# Side-chain preferences of a minibinder against a cyanobacterial transposase protein

The target is a protein from Cyanophyceae annotated as containing a putative transposase helix-turn-helix domain. Its sequence, which may represent a single domain, is: MQSIKTKLKVNNYQKTILAKHAGVARHAYNWGLATCIKEYEETKKRPSAITLHKRLVAEVKSVNPWYYEVSKCAPQQALRDLERAFKNFLTIPSRGFPKFKKKVEKTIFI

The site combines a helical surface with neighbouring loops. The helical part includes Arg26, Asn30, Ala34, Ile37, Tyr40 and Glu41, while a loop presents Phe97 and Phe100 alongside Lys99, Lys102 and Lys103.

The starting design is a helical minibinder of 87 residues: ESAILRYLKSMLRGNPSFRSLLGPEYEDLSDEAIDNINDVYELLFQEGDVSAAVELIDSFSDHTADALNAVLGAALRRFLFGEDDDQ

Backbone model:
């Protein structure tokens, strides 16, 4: 029978998994934002969240195998969060332009 | 060369008082941090290399990343309003 008794060491394992998810989410978010900025400069149009997701699969996941170490929902949710940030910027006068997410030694999950 | 890129470069390199327009938390930006921020702008707007830009941003300290976001937000609000008509 496998032991299920784990304490603080499970917390370290959980921290590793959560850090990998946060890293993918941050990378997808920053990639999406950079892509939107570049595409707007070139075409004067901002790509939709659907277009960004298709391009992320084709261009980012295909060459970054560490994306496959986490749930497929992590990059998808990051792009949804980006779309929400753009909507807020466009509709709420006090909201600023979407920001690149920072790299942190301790990932803060929200 | 993009007009946004020329504007961003002139805002960062040619006008030390511009740092004070970003807020007090950015008065201590080094010339190296400013150069790194400008490199991101060149990668995005001149070379179109999104992956390289994201990798460079990942190397930024928290303070440099915050400065990038402040400068980019100010510049893009001024020049990028074109995706809606409610300017």
């Amino acid at each position: 029978m496998q032991s299920i008794k784990t304490k603080l060491k499970v917390n370290n394992y959980q921290k590793t998994i959560l850090a990998k998810h946060a890293g993918v989410a941050r990378h997808a978010y920053n990639w999406g934002l950079a892509t939107c900025i570049k595409e707007y400069e070139e075409t004067k149009k901002r790509p939709s969240a659907i277009t960004l997701h298709k391009r992320l699969v084709a261009e980012v996941k295909s060459v970054n195998p560490w994306y496959y170490e986490v749930s497929k929902c992590a990059p998808q949710q990051a792009l949804r969060d980006l779309e929400r940030a753009f909507k807020n910027f466009l509709t709420i006068p006090s909201r600023g332009f979407p920001k690149f997410k920072k790299k942190v030694e301790k990932t803060i999950f929200i | 060369e993009s007009a946004i890129l020329r504007y961003l470069k002139s805002m960062l390199r040619g006008n030390p008082s511009f740092r004070s327009l970003l807020g007090p938390e950015y008065e201590d930006l080094s010339d190296e941090a400013i150069d790194n921020i400008n490199d991101v702008y060149e990668l995005l707007f001149q070379e179109g290399d999104v992956s390289a830009a994201v990798e460079l941003i990942d190397s930024f300290s928290d303070h440099t990343a915050d400065a990038l976001n402040a400068v980019l937000g100010a510049a893009l609000r001024r020049f990028l309003f074109g995706e809606d008509d409610d300017q």

All structures and binding outcomes here come from computational assessment of predicted interfaces, not from measurement. Each candidate carries one change and is compared with the parent, meaning the best design so far.

1. Should D66W be made, recognition of the target is predicted to deteriorate sharply. In the parent, Asp66 of binder helix 5 lies against target Lys102 and forms a salt bridge with it. Tryptophan replaces that negative charge with a bulky neutral ring, and the candidate cannot be placed reliably on the target.

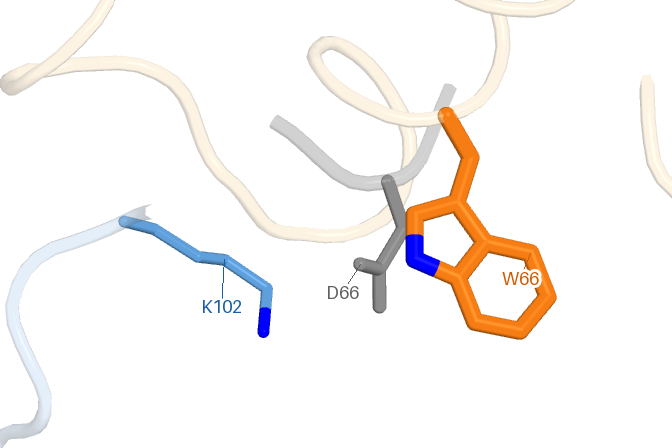
D66W is shown beside target Lys102, with the old side chain in gray, the new one in orange and the target in blue. Throughout, dashed lines are the polar contacts of just the one model drawn; some don't hold up in repeat predictions, and the text doesn't count them.

2. D66Q appears strongly detrimental to predicted binding. Glutamine is polar and much closer to aspartate in size, yet again no dependable complex emerges. Both replacements remove the charge facing target Lys102, which suggests that this parent relies on the salt bridge.

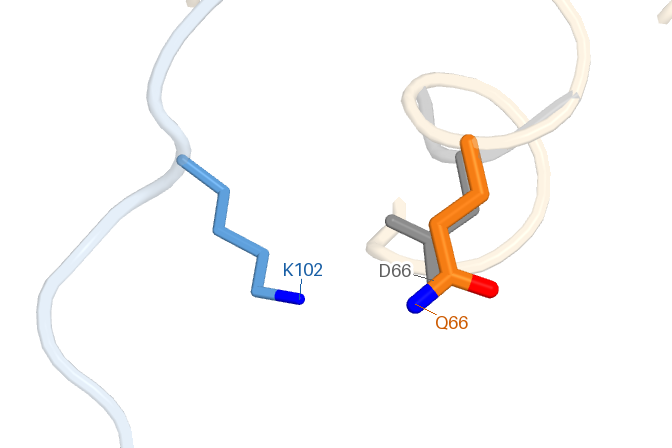
D66Q is shown with target Lys102.

3. With D62G, the modelled binder is likely far looser than the parent. Asp62, also in helix 5, rests against target Lys102, whereas the glycine candidate has no well-defined placement. Losing an acidic side chain near a basic loop may contribute, as may the tendency of glycine to destabilise helices.

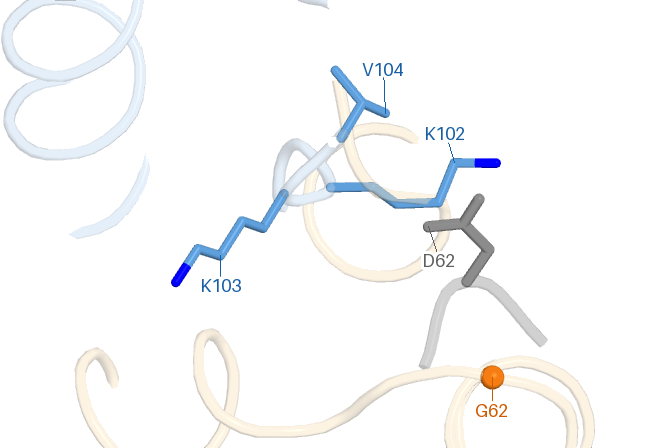
D62G is overlaid on the parent's pose, near target Lys102, Lys103 and Val104.

4. Should L44G be introduced, computed recognition falls steeply. Leu44 of binder helix 3 makes a nonpolar contact with target Ala34. Glycine has no side chain to fill that space and may also loosen the helix, and the position of the binder becomes uncertain.

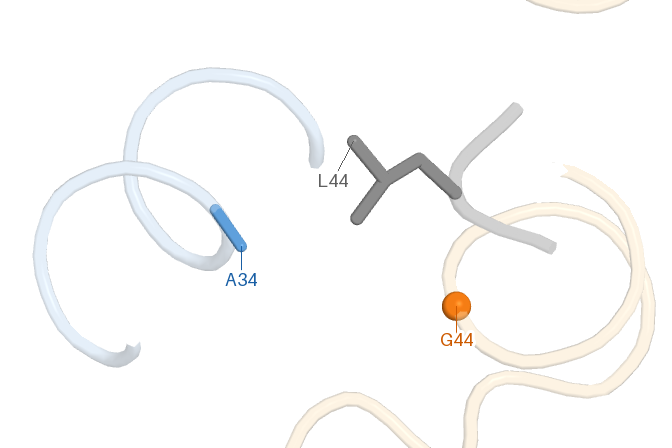
L44G is shown with target Ala34.

5. N69D appears highly unfavorable to modelled binding. Asn69 in helix 5 touches target Lys99 and Phe100 and hydrogen-bonds to the Phe100 backbone, but the candidate yields no trustworthy arrangement. Aspartate has nearly the same shape without the amide's ability to donate a hydrogen bond, a plausible cause of the loss.

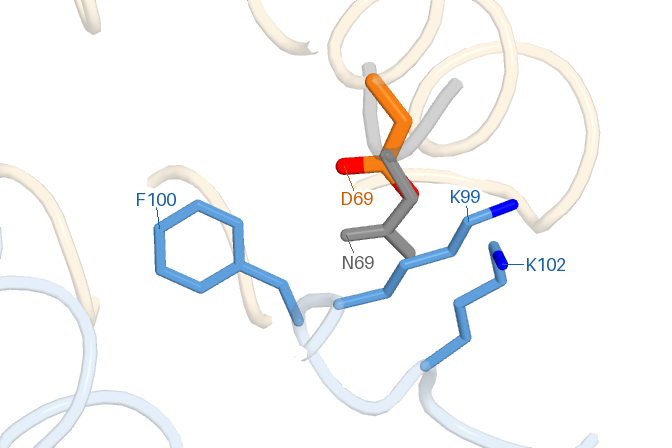
N69D is shown with target Lys99, Phe100 and Lys102.

6. The V50Y candidate is expected to bind much more weakly than the parent. Val50 of helix 4 sits against target Ala34, Thr35 and Lys38. With tyrosine no convincing fit is found, perhaps because the ring is too large to lie so close to the target helix.

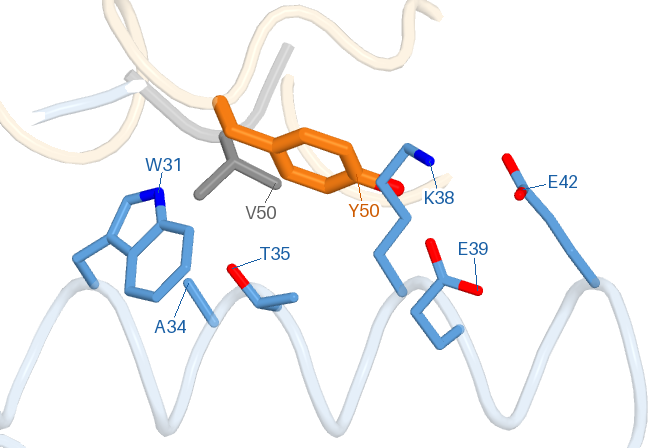
V50Y is overlaid on the parent's pose, near target Trp31, Ala34, Thr35 and Lys38.

7. Should N69A be made, recognition is predicted to worsen greatly. Alanine removes the amide that reaches the backbone of target Phe100, and the binding geometry is left unresolved. Together with N69D, this points to a need for the amide itself.

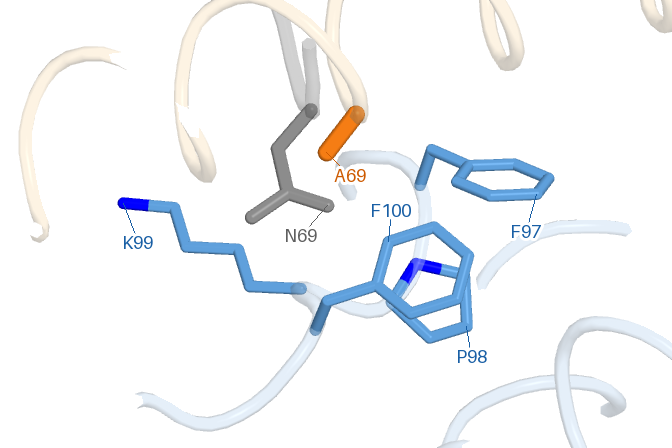
N69A is shown with target Phe97, Pro98, Lys99 and Phe100.

8. D62W appears detrimental to computed binding, though less severely than D62G. Tryptophan still contacts target Lys102, but binder Asp66 no longer nestles against that lysine, and binder Val50 parts from target Lys38. A large side chain may preserve some contact at position 62 without replacing the attraction of an acid. The starting design remains the parent.

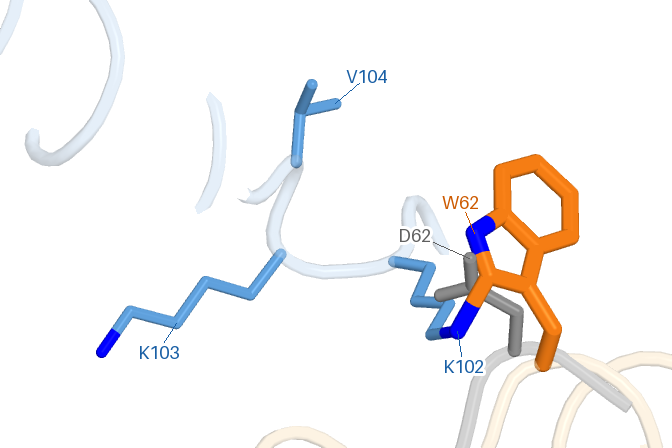
D62W is shown with target Lys102, Lys103 and Val104.

9. With V54N, the binder is predicted to be tighter than the parent. Val54 of helix 4 lies against target His27, Asn30 and Trp31. Asparagine instead hydrogen-bonds to target Asn30 and meets target Arg26 through both packing and a backbone hydrogen bond, so a small amide seems to suit this polar patch. The binder also shifts: its Ile4, Leu44 and Phe45 gain target Ile37, Phe100 and Ala34, respectively, while its Val50 leaves target Ala34 and Lys38 and its Ile57 leaves target Phe100. V54N is carried forward.

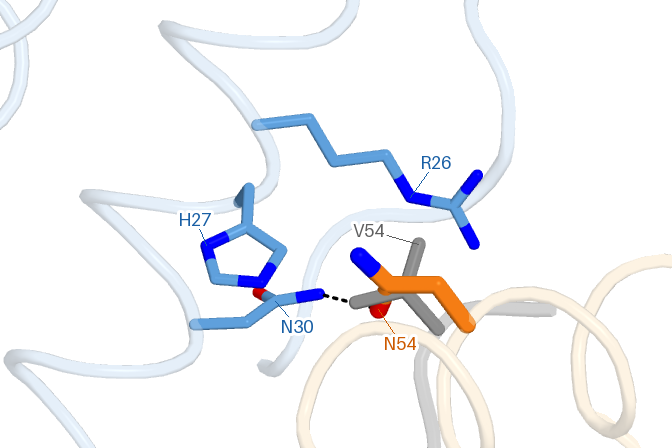
V54N is shown with target Arg26, His27 and Asn30, with the earlier binder laid onto the new pose.

10. Should N54L follow, predicted recognition deteriorates markedly. Leucine touches target Asn30 and Phe100, but the hydrogen bonds to Arg26 and Asn30 disappear. Binder Val50, Ile57 and Leu68 gain nonpolar contacts while Ile4 and Phe45 lose others. As with valine, hydrophobic packing seems a poor substitute for the polar bonds.

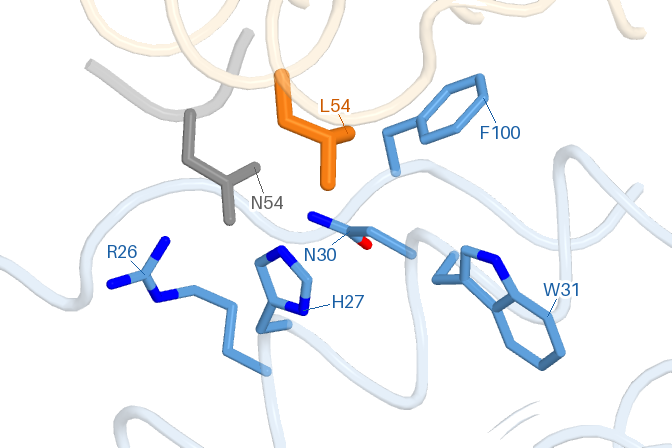
N54L is shown with target Arg26, Asn30 and Phe100.

11. I4F appears beneficial to modelled binding. In helix 1, Ile4 lies against target Ile37 and Glu41 and has a backbone hydrogen bond to the latter. Phenylalanine keeps that bond and the Ile37 contact but gives up the packing against Glu41, and elsewhere binder Leu68 meets target Phe100. The broader ring may cover Ile37 better, although the contacts do not settle this. I4F is retained alongside V54N.

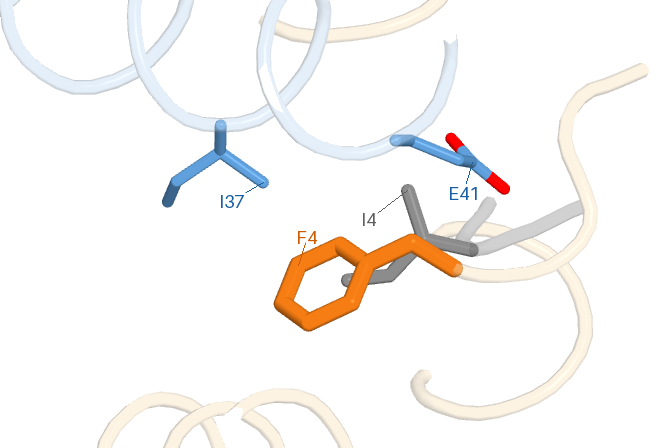
I4F is shown with target Ile37 and Glu41.

12. The L80W candidate is likely on par with the parent in computed affinity. Leu80 of helix 5 contacts target Tyr40 and Phe89. Tryptophan stays against Tyr40, adds a backbone hydrogen bond to it and exchanges Phe89 for Phe97, while binder Leu44 gains target Ala34. These gains and losses apparently cancel, and leucine is kept.

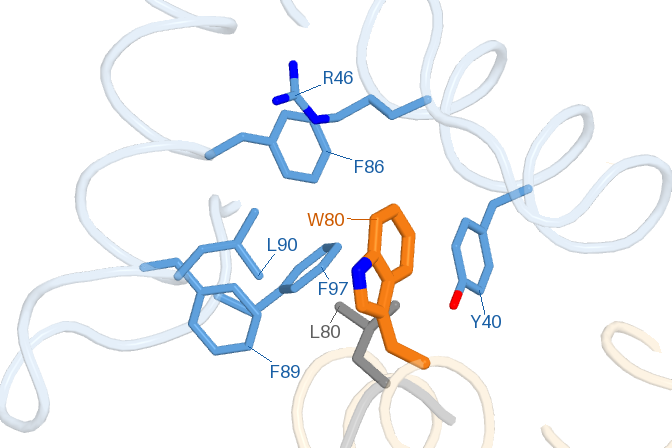
L80W is shown with target Tyr40, Phe89 and Phe97.

13. Should N54H be made, recognition is expected to decline drastically. The parent's Asn54 lies against target Arg26 and hydrogen-bonds to Asn30, whereas histidine gives no credible complex. Histidine can also form hydrogen bonds, so size and geometry probably matter here as well as polarity.

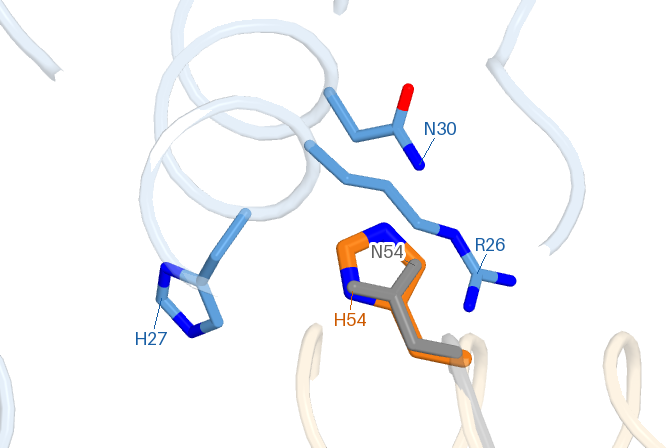
N54H is overlaid on the parent's pose, near target Arg26, His27 and Asn30.

14. V50R appears very damaging to predicted binding. In the current parent, Val50 sits against target His27, Asn30 and Trp31. With long, charged arginine the binder cannot be positioned with any certainty. Like V50Y, this suggests that the position favors a compact side chain.

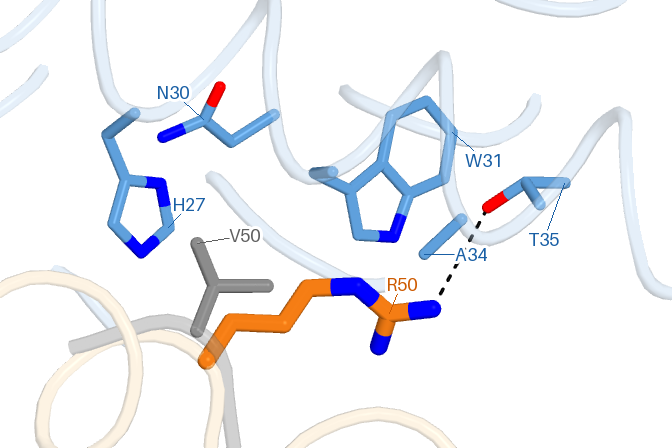
V50R is shown with target His27, Asn30 and Trp31.

15. With L76V, the modelled binder is likely tighter than the parent. Leu76 of helix 5 contacts target Ile37, whereas valine contacts target Phe97. Binder Phe4, Leu72 and Arg77 also gain packing against target Glu41, Phe97 and Phe89, respectively. The shorter side chain may let helix 5 settle against the target's aromatic rings. This candidate becomes the parent.

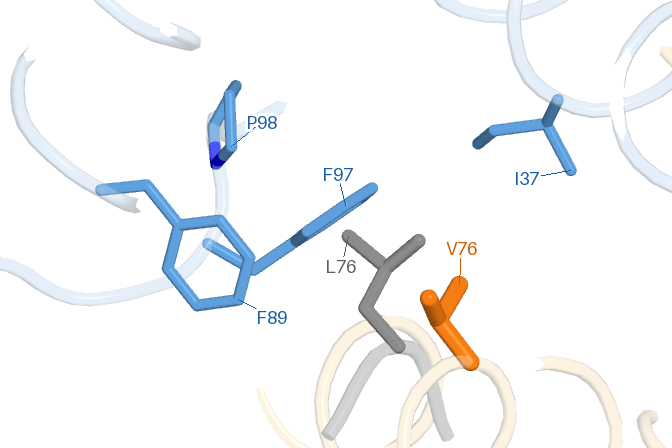
L76V is shown with target Ile37, Phe89 and Phe97.

16. F81I appears inconsequential for computed binding. Phe81 of helix 5 touches target Tyr40 and Phe89, and isoleucine keeps only Phe89. A nonpolar side chain seems sufficient here even without a ring. The parent retains Phe81.

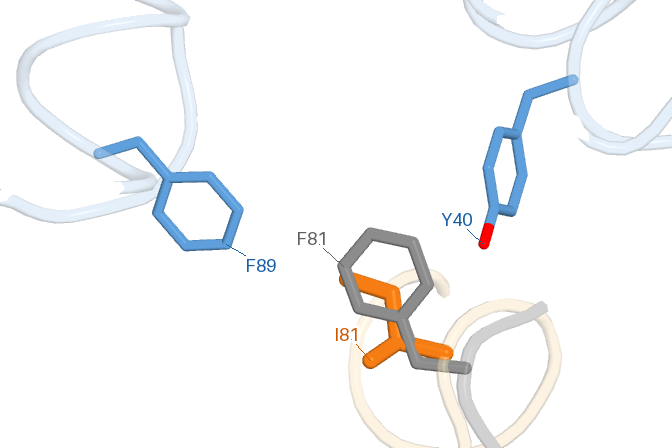
F81I is shown with target Tyr40 and Phe89.

17. Should N54W be made, predicted recognition weakens severely. Tryptophan spreads across target His27, Asn30, Trp31 and Phe100 but forfeits the hydrogen bonds to Arg26 and Asn30. The binder shifts, and its Ala3 and Phe4 lose their backbone hydrogen bonds to target Glu41. Binder Ser2 and Leu5 now lean against Glu41, and binder Ile57 replaces Phe45 against target Phe100. The added packing apparently cannot make up for the lost polar bonds.

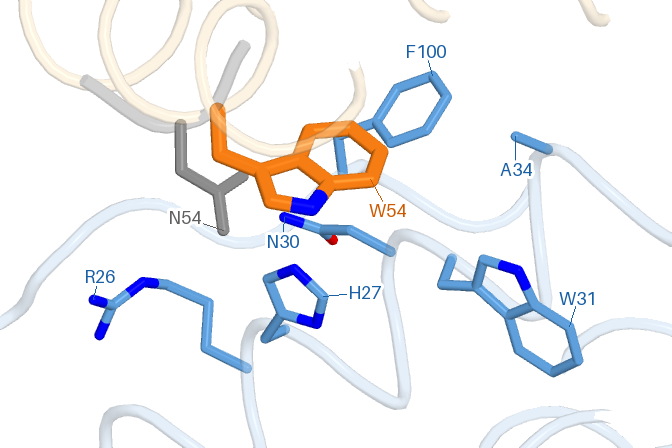
N54W is shown with target Arg26, His27, Asn30, Trp31 and Phe100.

The highest-ranked design of the series combines I4F, V54N and L76V. It is predicted to bind far better than the starting design, and its interface is modelled with confidence.

Its sequence is: ESAFLRYLKSMLRGNPSFRSLLGPEYEDLSDEAIDNINDVYELLFQEGDVSAANELIDSFSDHTADALNAVLGAAVRRFLFGEDDDQ

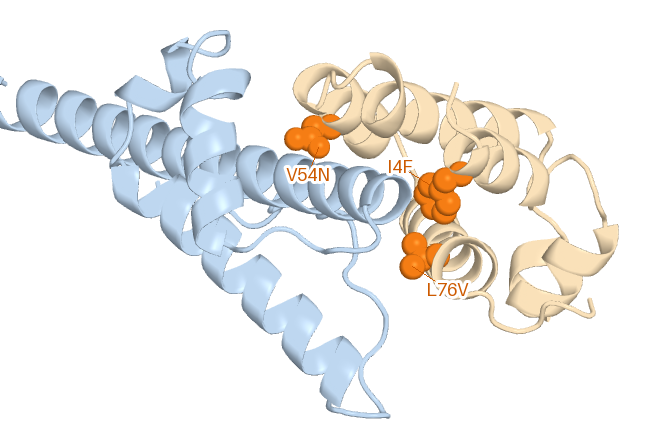
The final complex is shown with the target in pale blue, the binder in pale orange and the side chains changed by I4F, V54N and L76V as orange spheres.

Against this target, the predictions favor a nonpolar interface held in place by well-fitted polar groups. Binder Phe4, Leu44, Phe45, Leu68, Leu72 and Val76 together cover target Ile37, Phe97 and Phe100. The preferred size is local: a ring ranks higher at binder position 4, but compact valine does so at 50 and 76. Binder positions 80 and 81, near target Tyr40 and Phe89, tolerate the hydrophobic alternatives tried.

Among the binder's polar positions, the predictions favor asparagine at 54, facing target Arg26 and Asn30, and at 69, facing the backbone of target Phe100. They also favor aspartate at 62 and 66, near target Lys102, although both are varied only in the starting design and only Asp62 forms that salt bridge in the final one. The changes to avoid are those that remove these acids, replace either asparagine, put glycine at 44 or 62, or introduce a large side chain at 50.